Engineer: The target is a DUF6471 domain-containing protein from Betaproteobacteria.

Target sequence: MNREPGSRGLRPQSYEAWEQTAKELIEIEMMRRGIRYKQLSRLLEERGIYETPDQINRKVNRKRFSAAFLIACLCAMGVDTLPLK

Starting nanobody, numbered sequentially along the chain: QVQLQESGGGLVQAGGSLRLSCTTSGFTSGIKVISWFRQAPGEEREFVGAIFLESGNTYYADSVKGRFTISRDNAKNTFYLQMNSLKTEDTAVYYCAAHTYTRIVGLVIYYWGQGTQVTVSS

Modelled complex:
Amino acid sequence: MNREPGSRGLRPQSYEAWEQTAKELIEIEMMRRGIRYKQLSRLLEERGIYETPDQINRKVNRKRFSAAFLIACLCAMGVDTLPLK
Amino acid sequence: QVQLQESGGGLVQAGGSLRLSCTTSGFTSGIKVISWFRQAPGEEREFVGAIFLESGNTYYADSVKGRFTISRDNAKNTFYLQMNSLKTEDTAVYYCAAHTYTRIVGLVIYYWGQGTQVTVSS
């Protein structure tokens, strides 16, 4: 079996683009505020969420973290609003 | 070392358009993000927008969304900030910045340009 290359379509790449966007939302707020993984780990701990800097790094780079993780990270960094349009 | 040079600033009437350029030189293979910031007199430097080089995705501050667009030249060491529908509130020195980091430690290294003045008159 070999499916021709055209059969892979854009759907997996399209979902992957949304995963990349989720990663970038965390990264842009970290860069804007000068927050590194060690600082983000401490901010999360203050909210009762225990993630080591290495665990945060792995989750962000795998791009498949939960919506709760995303919301917690943004709130921990002091993001008040997230405009999606 | 990465070096950044902004150009294209100037005086423009409100409602007008202006395109800023950011030319990067030196060893650019480690750059992950090019961003634009601005600073008006007596104010802190404000994020304007950024382009992530791997994805091509762009992100903008609410105050400029829909009016400003970041793009990249195919020759590839130049990034643009197209500013449309300019307002007097957009008057500032505009800076480009390059961001590098490693995934392992999350180190972000910022290189700043020298800035270019944009003045929007009524």

Analyst: All structures and binding outcomes here are predictions, with no measurements behind them.

Engineer: In the binder's CDR2, S55 and N57 hydrogen-bond to target E24, and S55 rests against target Q20. Does S55→R/N57→Y strengthen the binder's hold?

Analyst: No, predicted binding gets weaker. The pose shifts, with R55 forming a salt bridge to target E24 and hydrogen bonds to T21 and the A17 backbone. Y57 leaves E24 for target L10. Small polar side chains may fit better around E24.

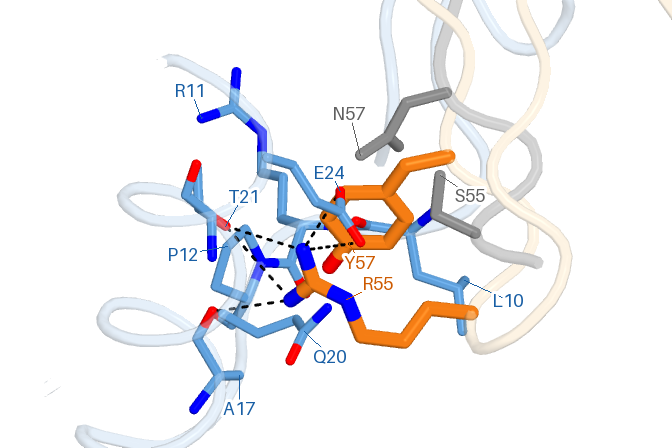
S55→R/N57→Y near target L10, Q20 and E24, with old side chains gray, new ones orange and target residues blue. The close-ups each come from a single predicted structure, whose polar contacts are dashed; the discussion ignores those that don't recur across predictions.

Engineer: Binder Y59 lies against target E24 and hydrogen-bonds to it. Is the Y59→E variant a weaker or stronger partner?

Analyst: Far weaker, the prediction says. No reliable pose emerges, but a likely cause is that a hydrogen-bond donor gives way to a negative charge beside E24.

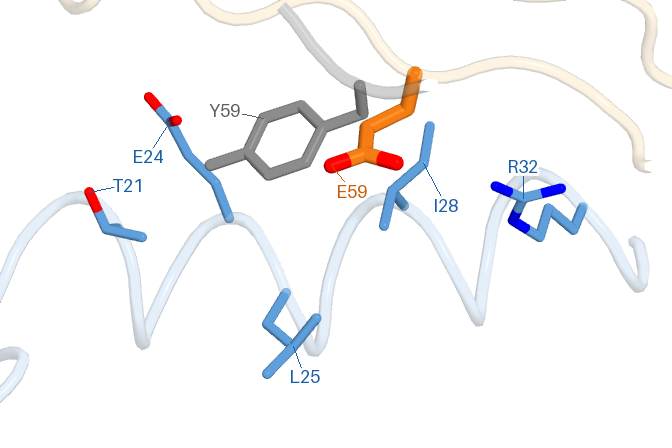
Y59→E near target E24, L25 and I28.

Engineer: G106 in CDR3 only grazes target R36 and Y37. If we introduce G106→E, should we expect improvement?

Analyst: Yes, improvement is expected, and this becomes the working design. In a shifted pose, E106 packs against both residues, forming a salt bridge with R36 and a hydrogen bond to the Y37 backbone. A side chain here probably anchors the loop as glycine cannot.

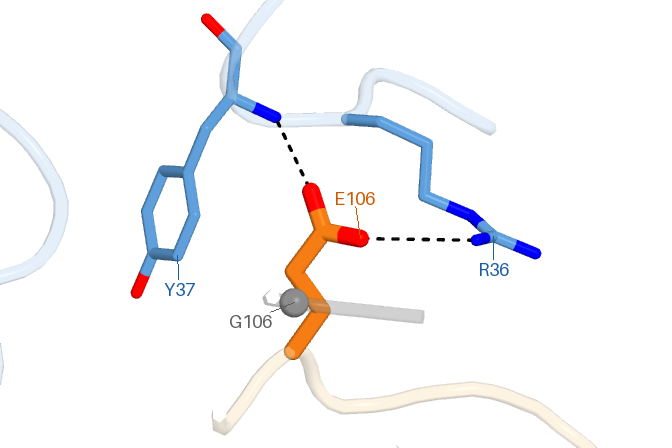
G106→E beside target R36 and Y37.

Engineer: Next to that glutamate, binder V105 touches target N61. Suppose we introduce V105→L/E106→Q. What happens to binding?

Analyst: Little change is predicted, so the working design stays. L105 adds a backbone hydrogen bond to target N61. Q106 loses the salt bridge and hydrogen bond but still lies against target R36 and Y37. Packing may matter more than charge, or L105 may compensate.

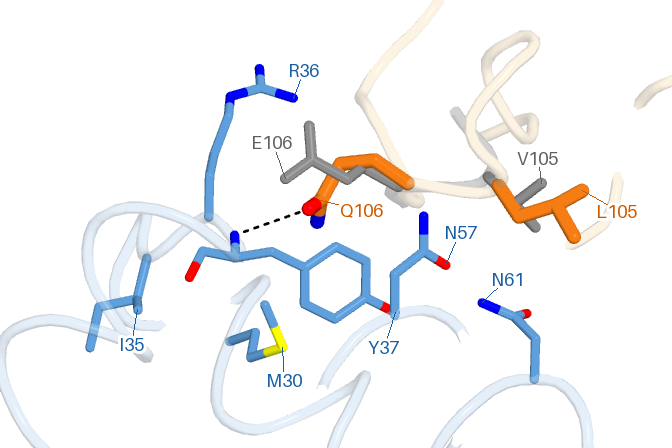
V105→L/E106→Q near target R36, Y37 and N61.

Engineer: G30 in CDR1 has no lasting target contact, while binder V105 still meets target N61. Does G30→I/V105→G tighten the hold?

Analyst: Yes, modelled binding strengthens, and both mutations carry forward. G105 makes a backbone hydrogen bond to target Y37, while I30 finds no steady partner. Glycine may let the loop settle differently, but this step cannot separate the two mutations.

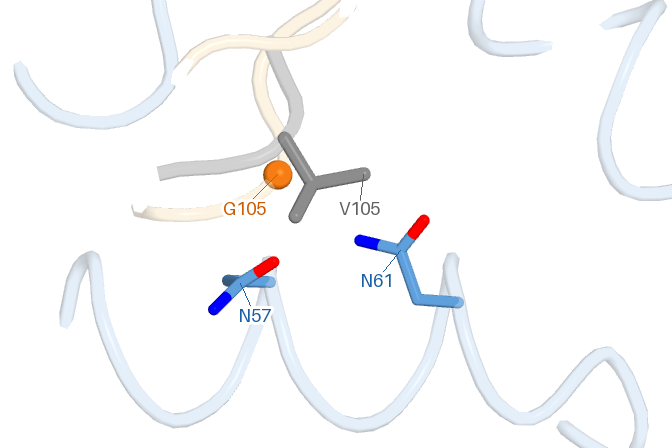
V105→G near target N57 and N61.

Engineer: Binder S35 brushes target M31, and binder T58 brushes target R8. Is S35→F/T58→W a weaker or stronger partner?

Analyst: Weaker, by prediction. F35 packs against target I28 and M31, while W58 hardly reaches R8. The pose shifts, parting binder F47 from M31 and breaking G105's bond to target Y37. The added bulk may displace existing contacts.

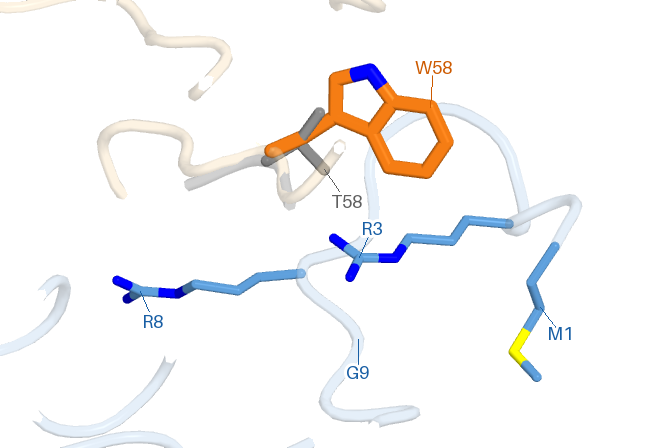
T58→W near target R3, R8 and G9.

Engineer: If we change only that lightly touching threonine, with T58→S, should the binder improve?

Analyst: No, expect no meaningful change. S58 has no stable target contact, suggesting that the brush with R8 contributes little.

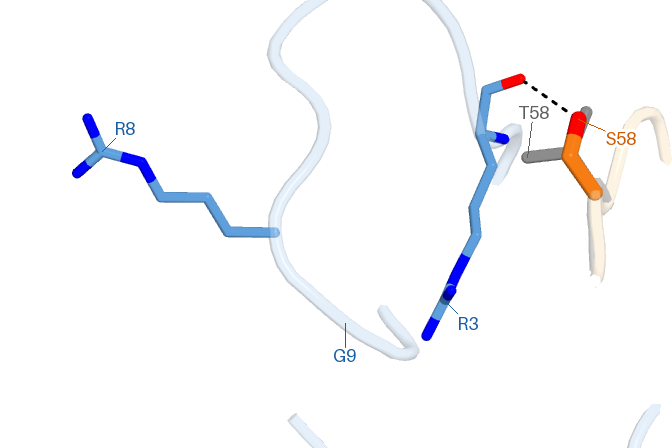
T58→S near target R3, R8 and G9.

Engineer: Binder F52 covers target E24, E27 and I28, and binder H99 sits against target M31. Suppose we make F52→L/H99→Y. What happens?

Analyst: Binding is predicted to weaken. L52 keeps only E24. Y99 still meets M31, but binder F47 loses it, and new contacts elsewhere do not compensate. Leucine may cover this helix less well than a ring, though either mutation could be responsible.

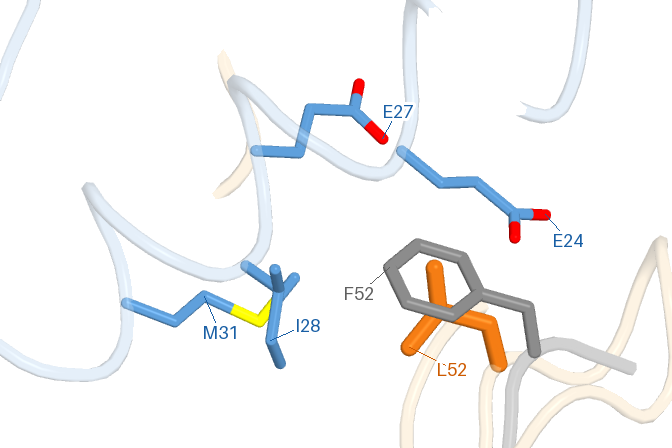
F52→L near target E24, E27, I28 and M31.

Engineer: Binder T58 skims target R8, and G105's backbone bonds to target Y37. Does T58→Q/G105→H strengthen binding?

Analyst: No, computed binding stays roughly where it is. Q58 has no steady partner, and H105 only grazes target Y37, N57 and N61. The glycine's backbone bond seems dispensable.

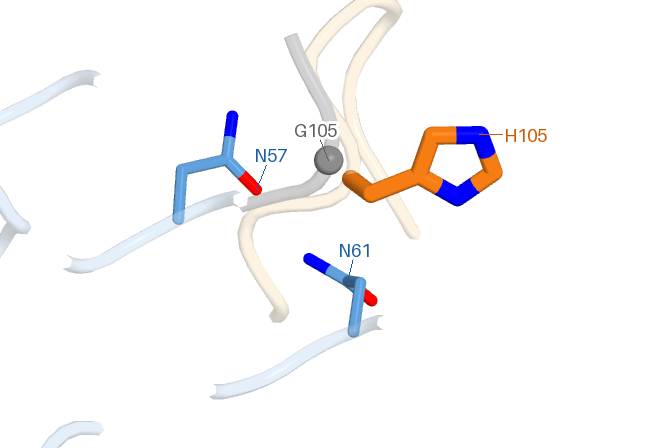
G105→H near target N57 and N61.

Engineer: Binder Y59 now touches target I28 as well as bonding to E24, and H99 rests on target M31. Is Y59→R/H99→Y weaker or stronger?

Analyst: Weaker, it appears from the prediction. R59 keeps I28 but loses E24 despite its complementary charge. Y99 stays on M31, which binder F47 again loses. Tyrosine's ring and hydroxyl probably suit position 59, although H99→Y may share the blame.

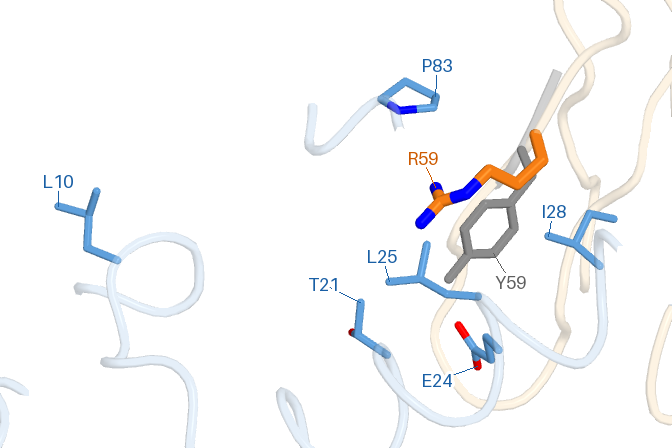
Y59→R near target E24, L25 and I28.

Engineer: Take the binder positions by target R8 and Y37 again. With T58→D/G105→F, should we expect improvement?

Analyst: No, expect much the same binding. D58 forms a salt bridge with target R8, and F105's backbone bonds to target N61 instead of Y37. The charge pair may gain little over contact with water.

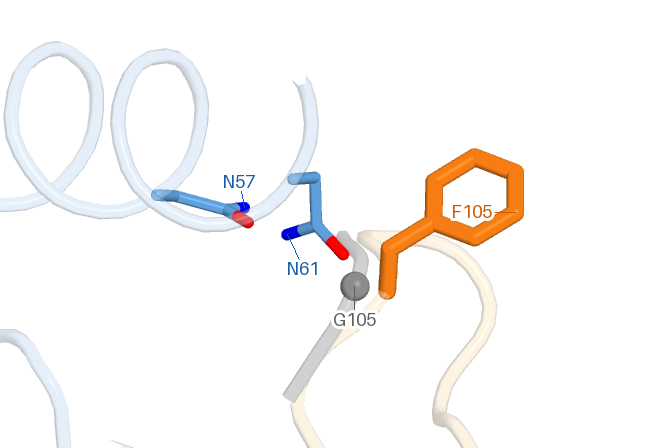
G105→F near target N57 and N61.

Engineer: Binder G105 and E106 both bond to target Y37, and E106 pairs with target R36. Suppose we introduce G105→D/E106→D. What follows?

Analyst: Binding is expected to weaken. D105 scarcely reaches target N57, D106 scarcely reaches R36, and the Y37 bonds disappear. Adjacent short acidic side chains may pull the loop out of position.

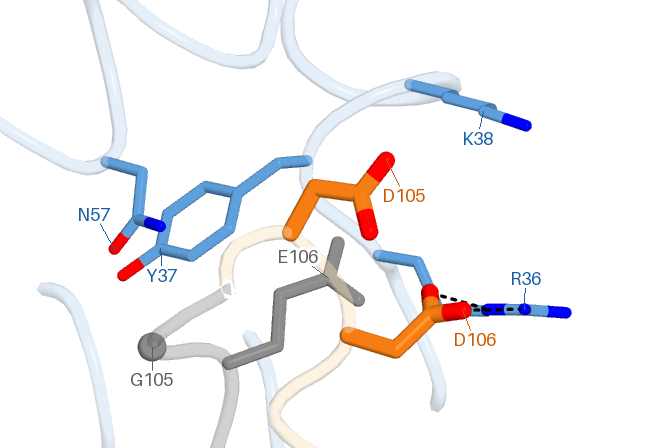
G105→D/E106→D near target R36, Y37, K38 and N57, with the old binder laid onto the new pose.

Engineer: Does G105→T alone, replacing the glycine bonded to target Y37, strengthen the hold?

Analyst: No, predicted binding is about level. T105 hydrogen-bonds to target N57 and N61 instead, apparently an even trade. The working design keeps glycine.

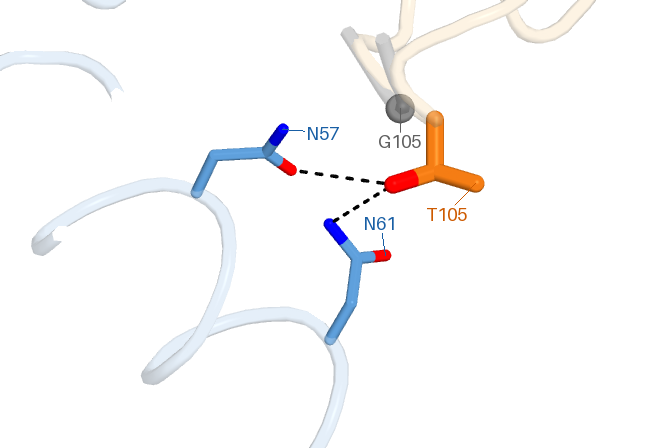
G105→T near target N57 and N61.

Engineer: Binder H99 leans on target M31, and I104's backbone bonds to target N57. Is H99→V/I104→D a weaker or stronger partner?

Analyst: Stronger, as modelled, and both mutations join the working design. V99 hardly touches M31, and D104 keeps the backbone bond. Binder L107 now packs against M31, and Y59 against target L25. The smaller valine may let CDR3 settle around the methionine, though neither mutation is isolated here.

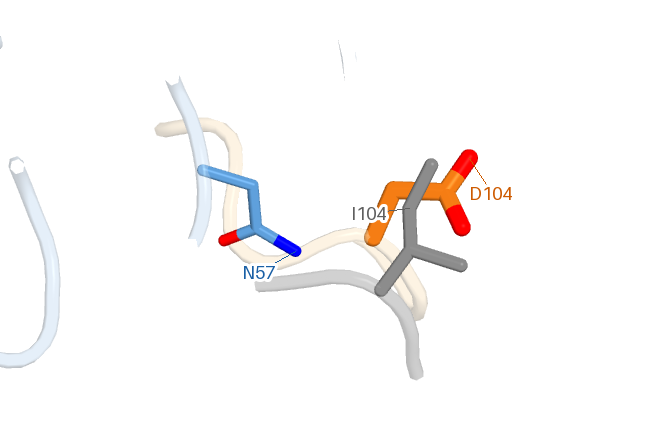
I104→D near target N57.

Engineer: Binder E106 still holds target R36 and Y37. If we shorten it with E106→D, should binding improve?

Analyst: No, expect no real change. D106 loses the salt bridge but still packs against R36 and bonds to the Y37 backbone, so the bridge seems optional. The earlier decline with G105→D/E106→D may therefore reflect D105 or the pairing, though the working design has since changed.

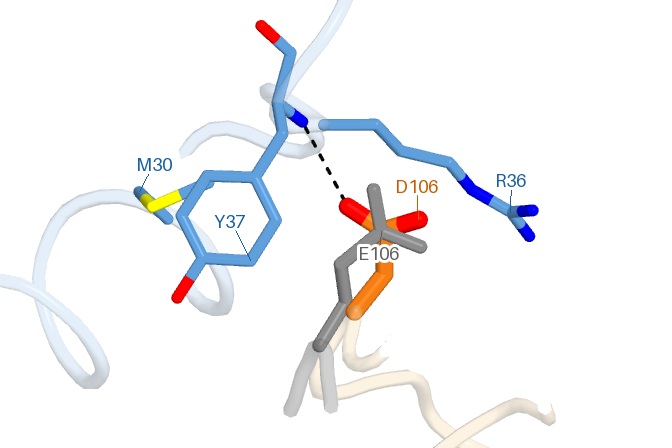
E106→D near target M30, R36 and Y37.

Engineer: Binder D104 meets target N57 through its backbone. Suppose D104→G removes the side chain. What happens?

Analyst: Probably very little, the prediction suggests. G104 makes the same bond, as isoleucine and aspartate do. That points to H99→V as the likelier source of their shared gain, unless removing isoleucine is what helps.

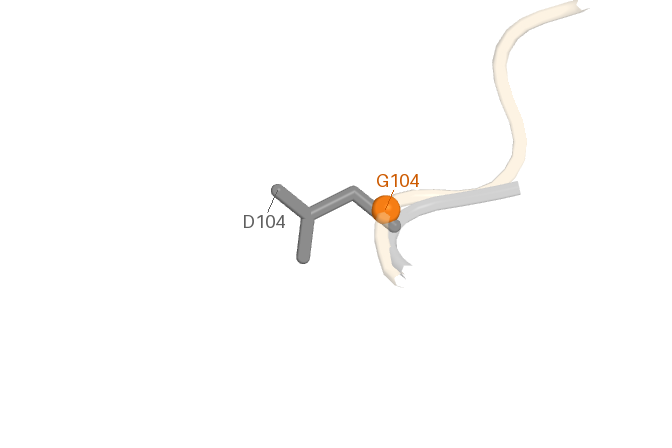
D104→G, with no target residue close enough to be drawn.

Engineer: Binder S35 just reaches target M31, and F52 now lies on target E24 and I28. Does S35→V/F52→W strengthen binding?

Analyst: No, computed binding gets weaker. Both new side chains pack against M31, and W52 adds a hydrogen bond to target E27. However, binder L107 loses M31, and G105 loses its bond to target Y37. Crowding around the methionine may outweigh the additions.

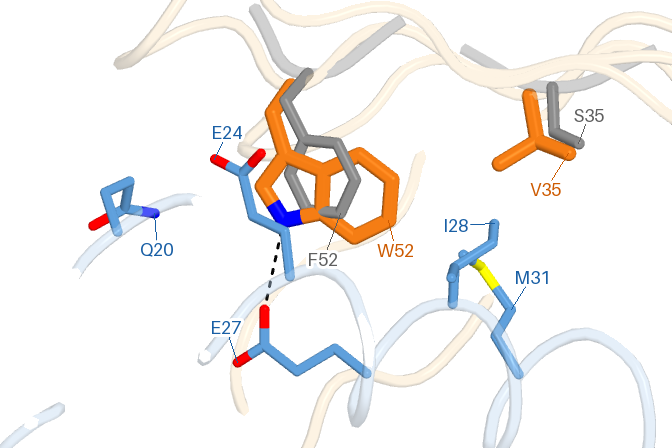
S35→V/F52→W near target E24, E27, I28 and M31.

Engineer: Which design comes out best overall?

Analyst: The one carrying G30→I/H99→V/I104→D/V105→G/G106→E. It is predicted to bind far better than the start, with a confidently modelled interface.

Final sequence: QVQLQESGGGLVQAGGSLRLSCTTSGFTSIIKVISWFRQAPGEEREFVGAIFLESGNTYYADSVKGRFTISRDNAKNTFYLQMNSLKTEDTAVYYCAAVTYTRDGELVIYYWGQGTQVTVSS

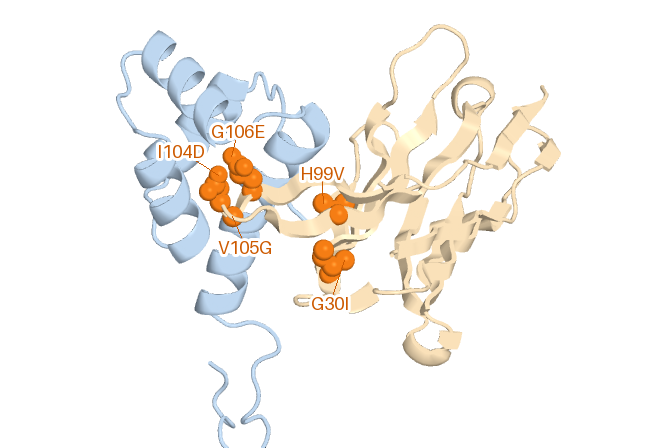
The final complex, with the target pale blue, the binder pale orange and side chains that differ from the start as orange spheres.

Engineer: What does this target want from a binder?

Analyst: The predictions favor neutral hydrogen-bond donors facing the acidic residues of its helix: binder S55, N57 and Y59 around target E24, and Y101 at target E27. The neighboring hydrophobic patch, target I28 and M31, takes aromatic and aliphatic side chains from binder F37, F47, F52, Y59, L107 and I109, apparently with a small residue at 99.

In CDR3, they favor a side chain at 106 that packs against target R36 and reaches Y37, with glutamate and aspartate comparable. Binder positions 104 and 105 bond mainly through their backbones and, like 58, tolerate several residues. Framework D62 and K65 also contact the target's tail, at T81 and P83 to K85, though no step tests them.

The predictions argue most strongly against an acid at binder position 59. From paired mutations, and so less certainly, they also disfavor large residues at 55 and 57, extra bulk at 35 or 99, replacing F52, and aspartates at both 105 and 106. New contacts seem to help little when they displace those already around target E24 and M31.